# Side-chain swaps in a nanobody against a bacterial DUF4258 domain-containing protein

Target sequence: MHIDTLTFIKACIKHRKILWTYHVNMRLKKRFIPRDAILFSVNTYEIIEEYPRDKYLPSYLIYAAYKDLIIHIQIAVDINNDSITIVTAYRPTLDKWEMDLKTRRKP

Starting nanobody (VHH), numbered sequentially along the chain: QLQLVESGGGLVQAGGSLRLSCTASGSVYVNGWFRQGPGKEREFVAVIDWDSGDSYYVDSVKGRFTISRDNAKNTLYLQMNSLKSEDTAVYYCAALRLLRKPTLYWGKGTRVTVSS

Predicted complex (target, then binder):
């Protein structure tokens, strides 16, 4: 049996098997999202969308809560290299997400 | 644990106005209004981000309803203008609160009846 995707993501976060690109670091600063909001919210993680056909690696949209902040984190999963990449992170907006901040509004 | 107390419902003629209030017993992250009309499922009406004040409305109430909040009173408002018979419903206050984990809370509701 393969380990489920969320368990793999949480393990990579806990063991610091994370790739942080220059672009994501710039986005986090611009959006005022501290890395701690990603690293120390792992017990709150939920996969709310899946993107298995993303260009290079399958990616997943993670809902996370840290202190008084809810963020979404897009994470690409690289099973073969036992690592994850933070693709982007943002604060969900009410025009695109329902009040639970987990369900995308339908057009 | 969080209590949400609605008020301001009642009977009003079509074309009239009402203001609903919802007082929360603690901090909220996102606050909103839902409604359930006769024979219908509960539907979204309006929502506001408590900190930023950014809001979003269902299309059927845009331009007629205004959501707002008063931080000092910890109170959410819904100003309902140009009311129609289709607006007849029980209106529920809802709040997303961040404590240990994000949790949605619901009020008991306040009835609005719009008559011709």
């Amino acid at each position: 049996m393969h380990i489920d995707t969320l368990t793999f993501i949480k393990a990579c976060i806990k063991h610091r098997k994370i790739l942080w690109t220059y672009h994501v670091n710039m986005r986090l600063k611009k959006r005022f999202i501290p890395r701690d909001a990603i690293l120390f919210s792992v017990n709150t993680y939920e996969i709310i969308e899946e993107y298995p056909r993303d260009k290079y690696l399958p990616s997943y949209l993670i809902y996370a809560a840290y202190k008084d902040l809810i963020i979404h984190i897009q994470i690409a999963v690289d099973i073969n290299n036992d690592s994850i990449t933070i693709v982007t992170a943002y604060r969900p907006t009410l025009d695109k997400w329902e009040m639970d901040l987990k369900t995308r509004r339908k057009p | 644990q969080l209590q949400l107390v609605e008020s301001g419902g009642g009977l009003v003629q079509a074309g009239g106005s009402l203001r609903l209030s919802c007082t929360a017993s603690g901090s909220v992250y996102v606050n909103g209004w839902f409604r359930q009309g006769p024979g219908k499922e509960r539907e979204f009406v309006a929502v506001i981000d408590w900190d930023s004040g950014d809001s979003y409305y269902v299309d059927s109430v845009k331009g007629r309803f205004t959501i707002s909040r008063d931080n000092a009173k910890n109170t959410l408002y819904l100003q309902m203008n140009s009311l129609k018979s289709e607006d007849t419903a029980v209106y529920y206050c809802a709040a997303l609160r961040l404590l240990r984990k994000p949790t949605l809370y619901w009020g008991k509701g306040t009835r609005v009846t719009v008559s011709s």

All structures and binding outcomes here are computed predictions, not measurements.

## Round 1: G32L

Q: Would the G32L variant bind the target better or worse than the starting design?

A: Far worse, by prediction. Binder G32 only grazes target M99, and with leucine the nanobody has no reliable pose. Glycine has no side chain, so there may be no room for one this large. The start remains the reference, meaning the best design so far.

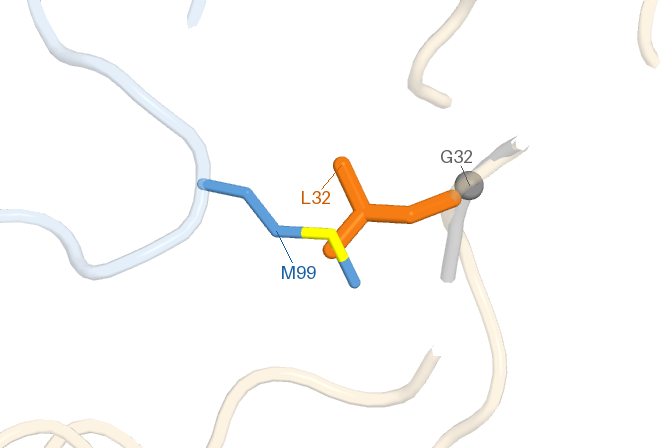
G32L overlaid on the earlier pose near target M99, with the old side chain gray, the new one orange and target residues blue. Here and below, any dashes link polar atoms that lie close in one sampled model; the discussion ignores those that don't recur across predictions.

## Round 2: V30N and L104I

Q: Does binding survive V30N and L104I intact?

A: No, predicted binding weakens sharply. Binder V30 rests against target L94 and M99, and binder L104 against that same methionine. The variant cannot be placed confidently. A polar amide probably suits this greasy patch poorly, though the round does not separate the swaps.

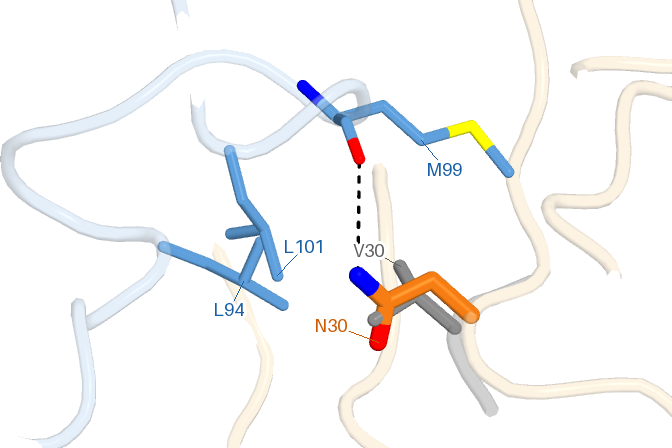
V30N beside target L94, M99 and L101.

## Round 3: Y29P and Y56K

Q: Do Y29P and Y56K leave the target bound more firmly than the reference does?

A: No, far less firmly in the prediction, with no dependable pose. Binder Y29 lies against target I70 and L101 and hydrogen-bonds to the I70 backbone, while binder Y56 meets target L94, D95 and R105. Proline cannot match tyrosine's reach, and lysine would bring positive charge near an arginine. Either could be responsible.

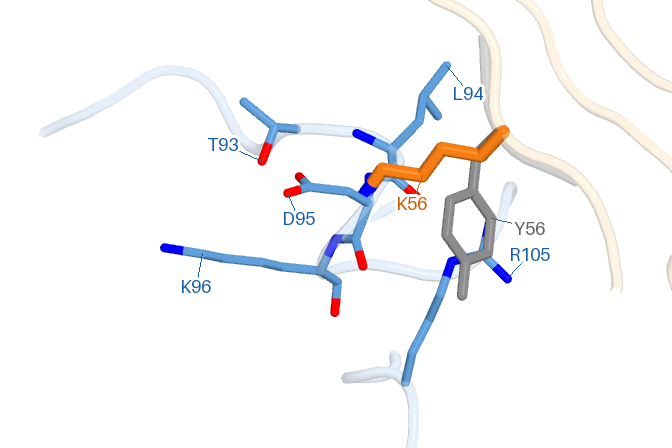
Y56K superimposed on the earlier pose, near target L94, D95 and R105.

## Round 4: Y56W and P102M

Q: Would Y56W with P102M bind better or worse than the reference?

A: Much worse, as modelled, and no clear pose emerges. Binder Y56 leans on target L94, D95 and R105, and binder P102 nestles against target strand residues Y63, A65 and I70. Both replacements add bulk, and losing proline may also loosen the binder's loop.

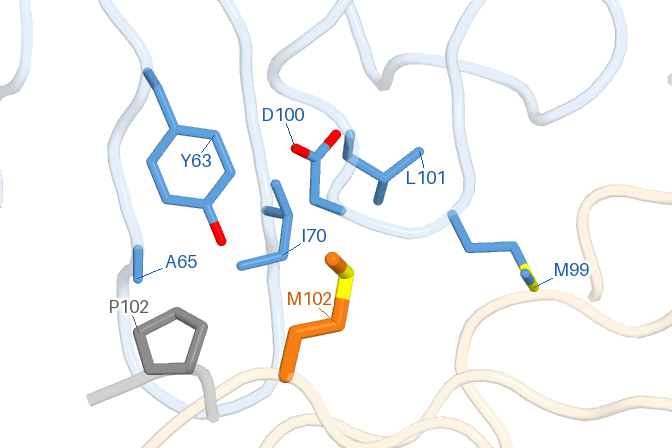
P102M with target residues including Y63, A65 and I70.

## Round 5: A95I

Q: Does binding survive A95I intact?

A: No, it is predicted to weaken greatly. Binder A95 makes only glancing contact with target M99, and the isoleucine variant has no trustworthy placement. A branched side chain may crowd the interface or the nanobody itself: light contact need not mean spare room.

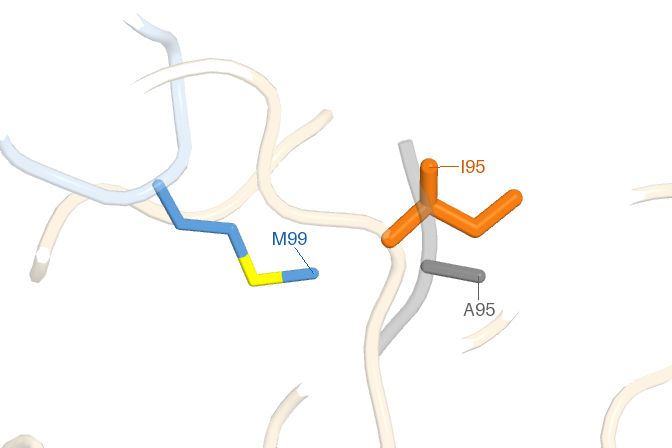
A95I laid over the earlier pose beside target M99.

## Round 6: Y56D

Q: Is the target held more firmly with Y56D?

A: No, far less firmly, by computation. The ring of binder Y56 lies against target L94, D95 and R105, whereas aspartate yields no convincing pose. Although it could in principle pair with the arginine, the lost ring surface and a negative charge near target D95 probably matter more.

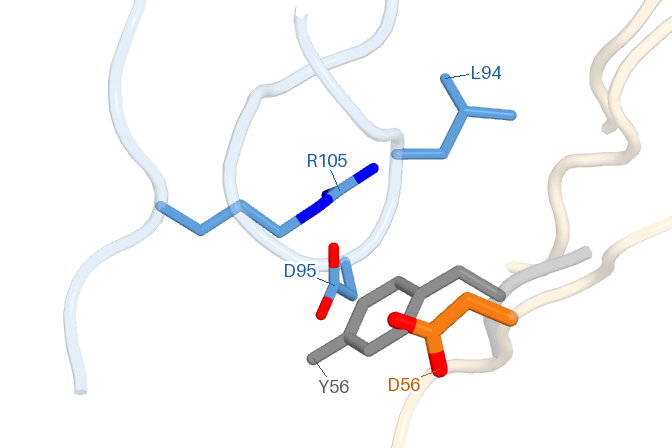
Y56D placed on the earlier pose with target L94, D95 and R105.

## Round 7: Y29W

Q: Would the Y29W variant bind better or worse than the reference?

A: Far worse in the model, with no settled pose. Binder Y29 fits against target I70 and L101, with a hydrogen bond to the I70 backbone. Tryptophan is aromatic too, so the loss suggests that its wider double ring does not fit this site.

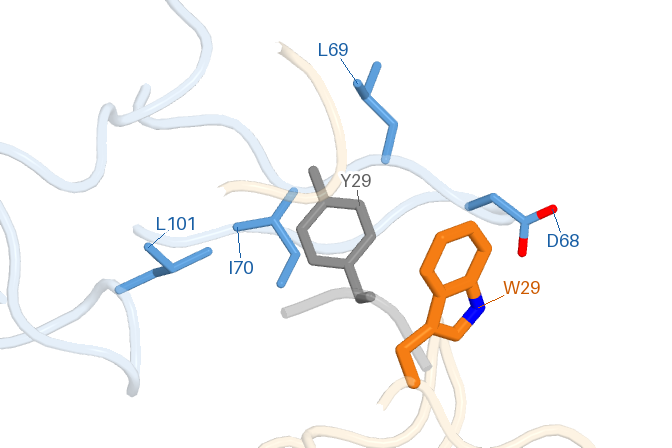
Y29W overlaid on the earlier pose among target D68, L69, I70 and L101.

## Round 8: N31A

Q: Does binding survive N31A intact?

A: Yes, and predicted binding improves. Binder residue 31 only brushes target M99 before and after, so the contacts do not explain the gain. A small nonpolar side chain may simply be easier to accommodate. N31A is carried forward in the new reference.

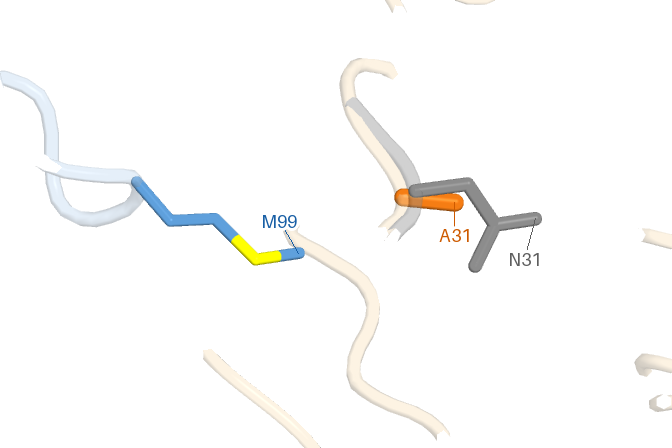
N31A next to target M99.

## Round 9: V30M and V47L

Q: Do V30M and V47L give a firmer hold on the target?

A: No, the computed hold is far weaker. Both binder valines press against target L94 and M99, and the variant has no reliable pose. The replacements are still hydrophobic but longer, which suggests that at least one site has a tight size limit.

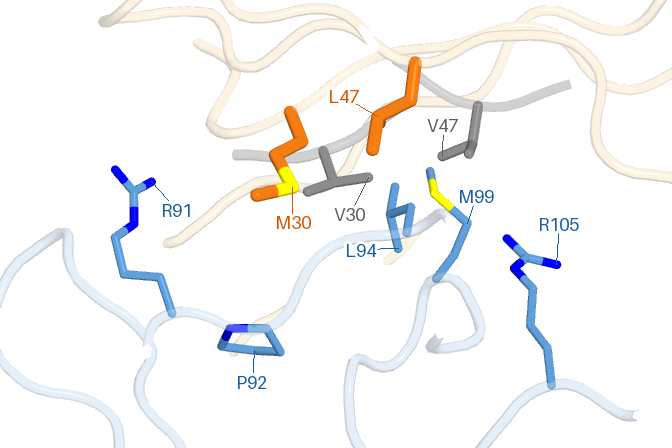
V30M and V47L with target residues including L94, M99 and R105.

## Round 10: Y56H

Q: Would the Y56H variant bind better or worse than the reference?

A: Neither; the prediction is about the same. In the current reference, binder Y56 contacts target L94 and D95. Histidine keeps both and also reaches target R105, so a smaller flat ring appears able to do tyrosine's job. The reference keeps Y56.

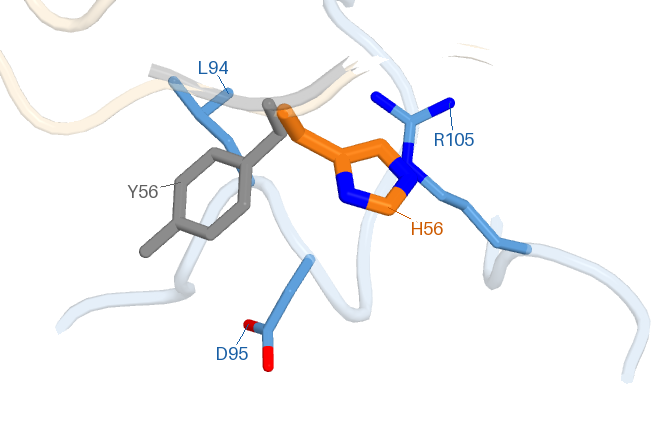
Y56H alongside target L94, D95 and R105.

## Round 11: A31L and Y56F

Q: Does binding survive A31L and Y56F intact?

A: No, modelled binding weakens. Binder F56 retains tyrosine's contacts with target L94 and D95 and adds R105, while binder L31, like alanine, just skims target M99. These contacts do not account for the decline. Extra bulk at 31 or the missing hydroxyl at 56 could be the cause.

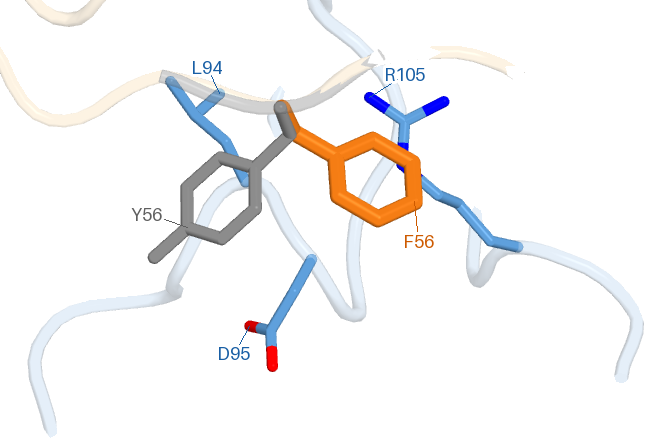
Y56F beside target L94, D95 and R105.

## Round 12: Y29F and A31G

Q: Do Y29F and A31G leave the target bound more firmly?

A: No, about as firmly, by prediction. Binder F29 sits against target I70 and L101 as tyrosine does, and binder residue 31 still hardly meets target M99. The ring at 29 seems to matter more than its hydroxyl, at least alongside G31. Neither swap is kept.

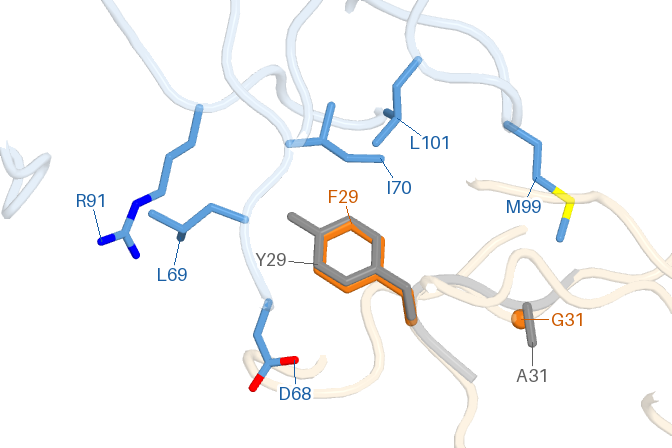
Y29F and A31G with target residues including I70, M99 and L101.

## Round 13: R100N and L104I

Q: Would R100N with L104I bind better or worse than the reference?

A: Better, as computed. Binder I104 keeps leucine's contact with target M99 and adds target D100. Binder residue 100 has no lasting target contact in either form. The added packing may help, but so may removing a positive charge, so neither swap gets sole credit. Both enter the reference.

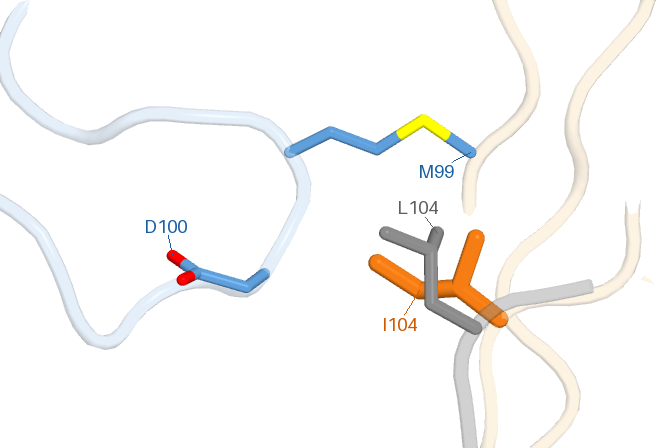
L104I against target M99 and D100.

## Round 14: Y29V and A31H

Q: Does binding survive Y29V and A31H intact?

A: No, it is expected to weaken. Binder V29 loses tyrosine's packing with target I70 and L101 and its hydrogen bond to the I70 backbone, merely grazing target D68. Binder H31, like alanine, scarcely meets target M99. Elsewhere, binder V30 gains target L101 and binder L98 loses target L69. The missing ring is the likelier cause, though histidine may contribute.

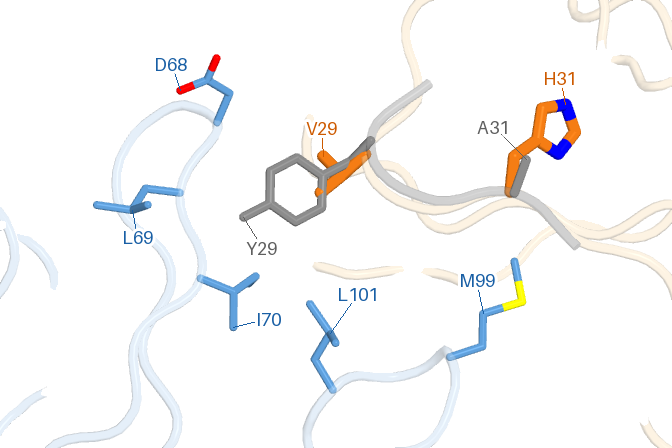
Y29V and A31H near target D68, L69, I70, M99 and L101.

## Round 15: A94V and L98H

Q: Is the target held more firmly with A94V and L98H?

A: No, much less firmly in the model, which finds no dependable pose. Binder A94 abuts target M99, and binder L98 lies along target D68, L69 and I70. Valine may crowd the methionine, or the more polar histidine may fit poorly where leucine sits.

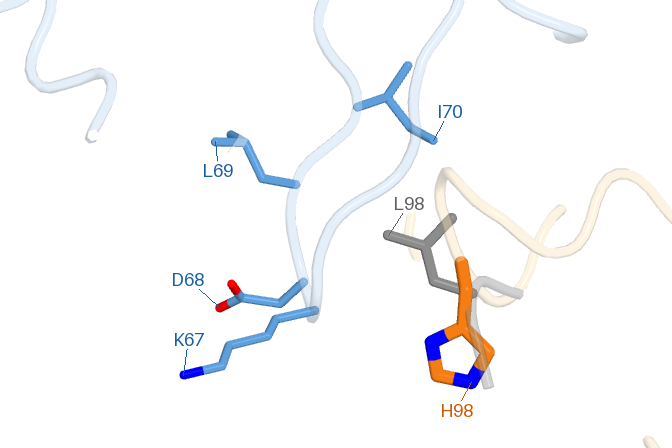
L98H superimposed on the earlier pose by target K67, D68, L69 and I70.

## Round 16: R97S and L99V

Q: Would R97S with L99V bind better or worse than the reference?

A: Better, according to the prediction. Neither binder position touches the target consistently before or after, so contacts offer no explanation. Smaller side chains or reduced charge might help the loop present binder L98, which lies between them. Both swaps are carried forward.

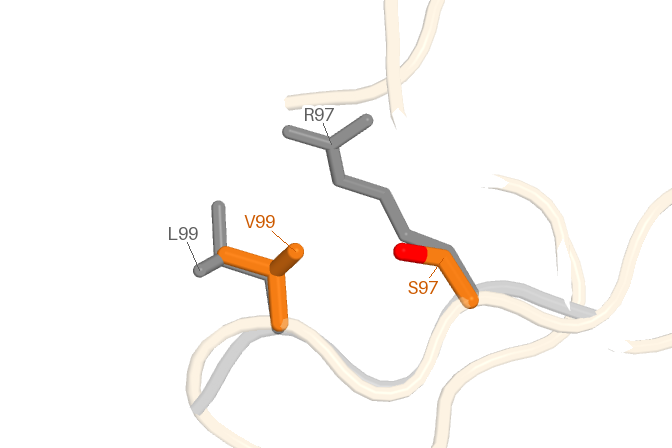
R97S and L99V, with no target residue near enough to draw.

## Round 17: V30N

Q: Does binding survive V30N on its own?

A: No, predicted binding weakens severely. Binder V30 rests on target L94, but the variant takes a different pose, in which N30 hydrogen-bonds to the backbone of target K29 and touches target F32. The original site apparently needs a nonpolar residue. This also makes V30N the likelier source of the loss in round 2.

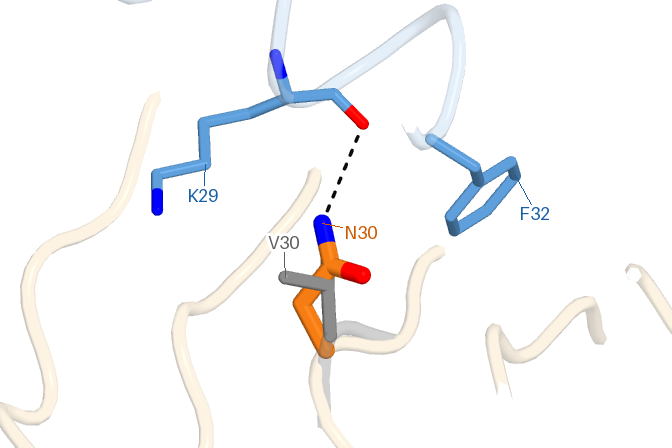
V30N near target K29 and F32, with the old binder laid onto the new pose.

## Round 18: Y56D

Q: Does Y56D, made in the current reference, leave the target bound more firmly?

A: No, again far less firmly by prediction. The pose changes: binder residue 56 leaves target L94, D95 and R105 to lie against target M26 and K30, forming a salt bridge with the lysine. A charge pair elsewhere evidently does not make up for the original interface.

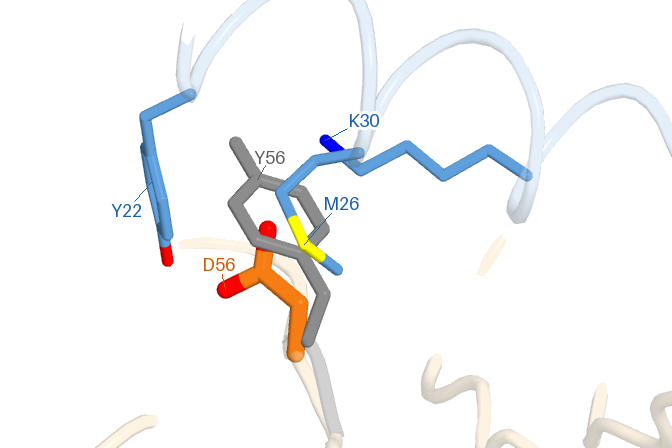
Y56D near target Y22, M26 and K30, with the old binder overlaid on the new pose.

## Round 19: Y29I and Y56V

Q: Would Y29I with Y56V bind better or worse than the reference?

A: Worse, as modelled. Binder I29 touches target D68 in place of I70 and L101, and the backbone hydrogen bond is gone. Binder V56 keeps target L94 but loses D95 and R105. Binder V30 picks up target M99 and L101, while binder F44 and L98 lose target R105 and L69, respectively. Branched aliphatic side chains seem to lack the rings' reach, though each swap's share is unknown.

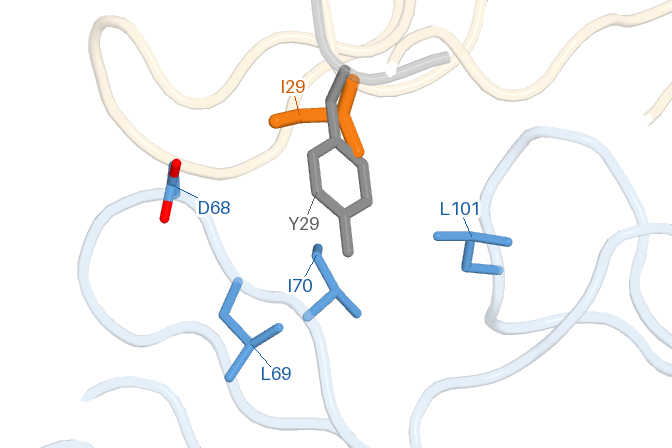
Y29I beside target D68, L69, I70 and L101.

## The final design: N31A, R97S, L99V, R100N and L104I

The best design overall is the reference from round 16. It has a confidently modelled interface and is predicted to bind far better than the start.

Final sequence: QLQLVESGGGLVQAGGSLRLSCTASGSVYVAGWFRQGPGKEREFVAVIDWDSGDSYYVDSVKGRFTISRDNAKNTLYLQMNSLKSEDTAVYYCAALSLVNKPTIYWGKGTRVTVSS

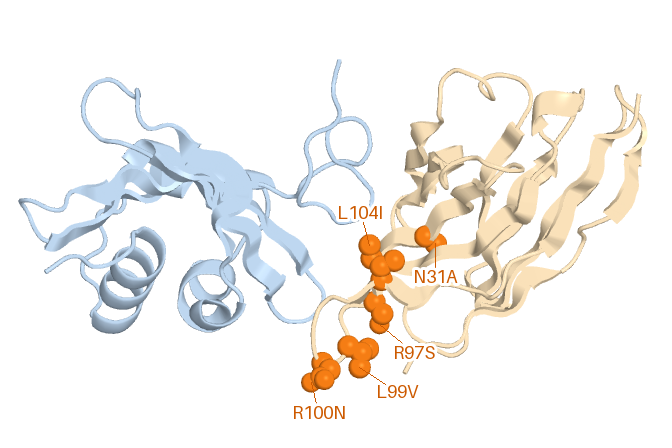
The whole final complex, with the target pale blue, the binder pale orange and side chains that differ from the start as orange spheres.

## What this target wants from a binder

The predictions favor a closely fitted, largely nonpolar surface with flat rings at binder positions 29 and 56. Y29 covers target I70 and L101 and hydrogen-bonds to the I70 backbone, and phenylalanine is tolerated there alongside A31G. Binder Y56 covers target L94, D95 and R105, where histidine does about as well.

Compact hydrophobic side chains suit the patch around target L94 and M99, supplied by binder V30, V47, A94 and I104 and supported by F34. Binder F44 meets target R105, and binder L96 meets target L101. Binder L98 lies along target D68 to I70, while binder P102 rests on target A65 and I70.

The predictions also favor small residues at binder positions 31, 32 and 95, and the pairs R97S with L99V and R100N with L104I. Most of the retained swaps make little or no target contact, so positions bordering the interface deserve attention.

The binder swaps to avoid, by these predictions, are tryptophan at 29, asparagine at 30, aspartate at 56 and bulky residues at 32 or 95. Removing the ring at 29, enlarging 30, 47 or 94, and replacing L98 or P102 also look unfavorable, though that evidence comes only from paired swaps.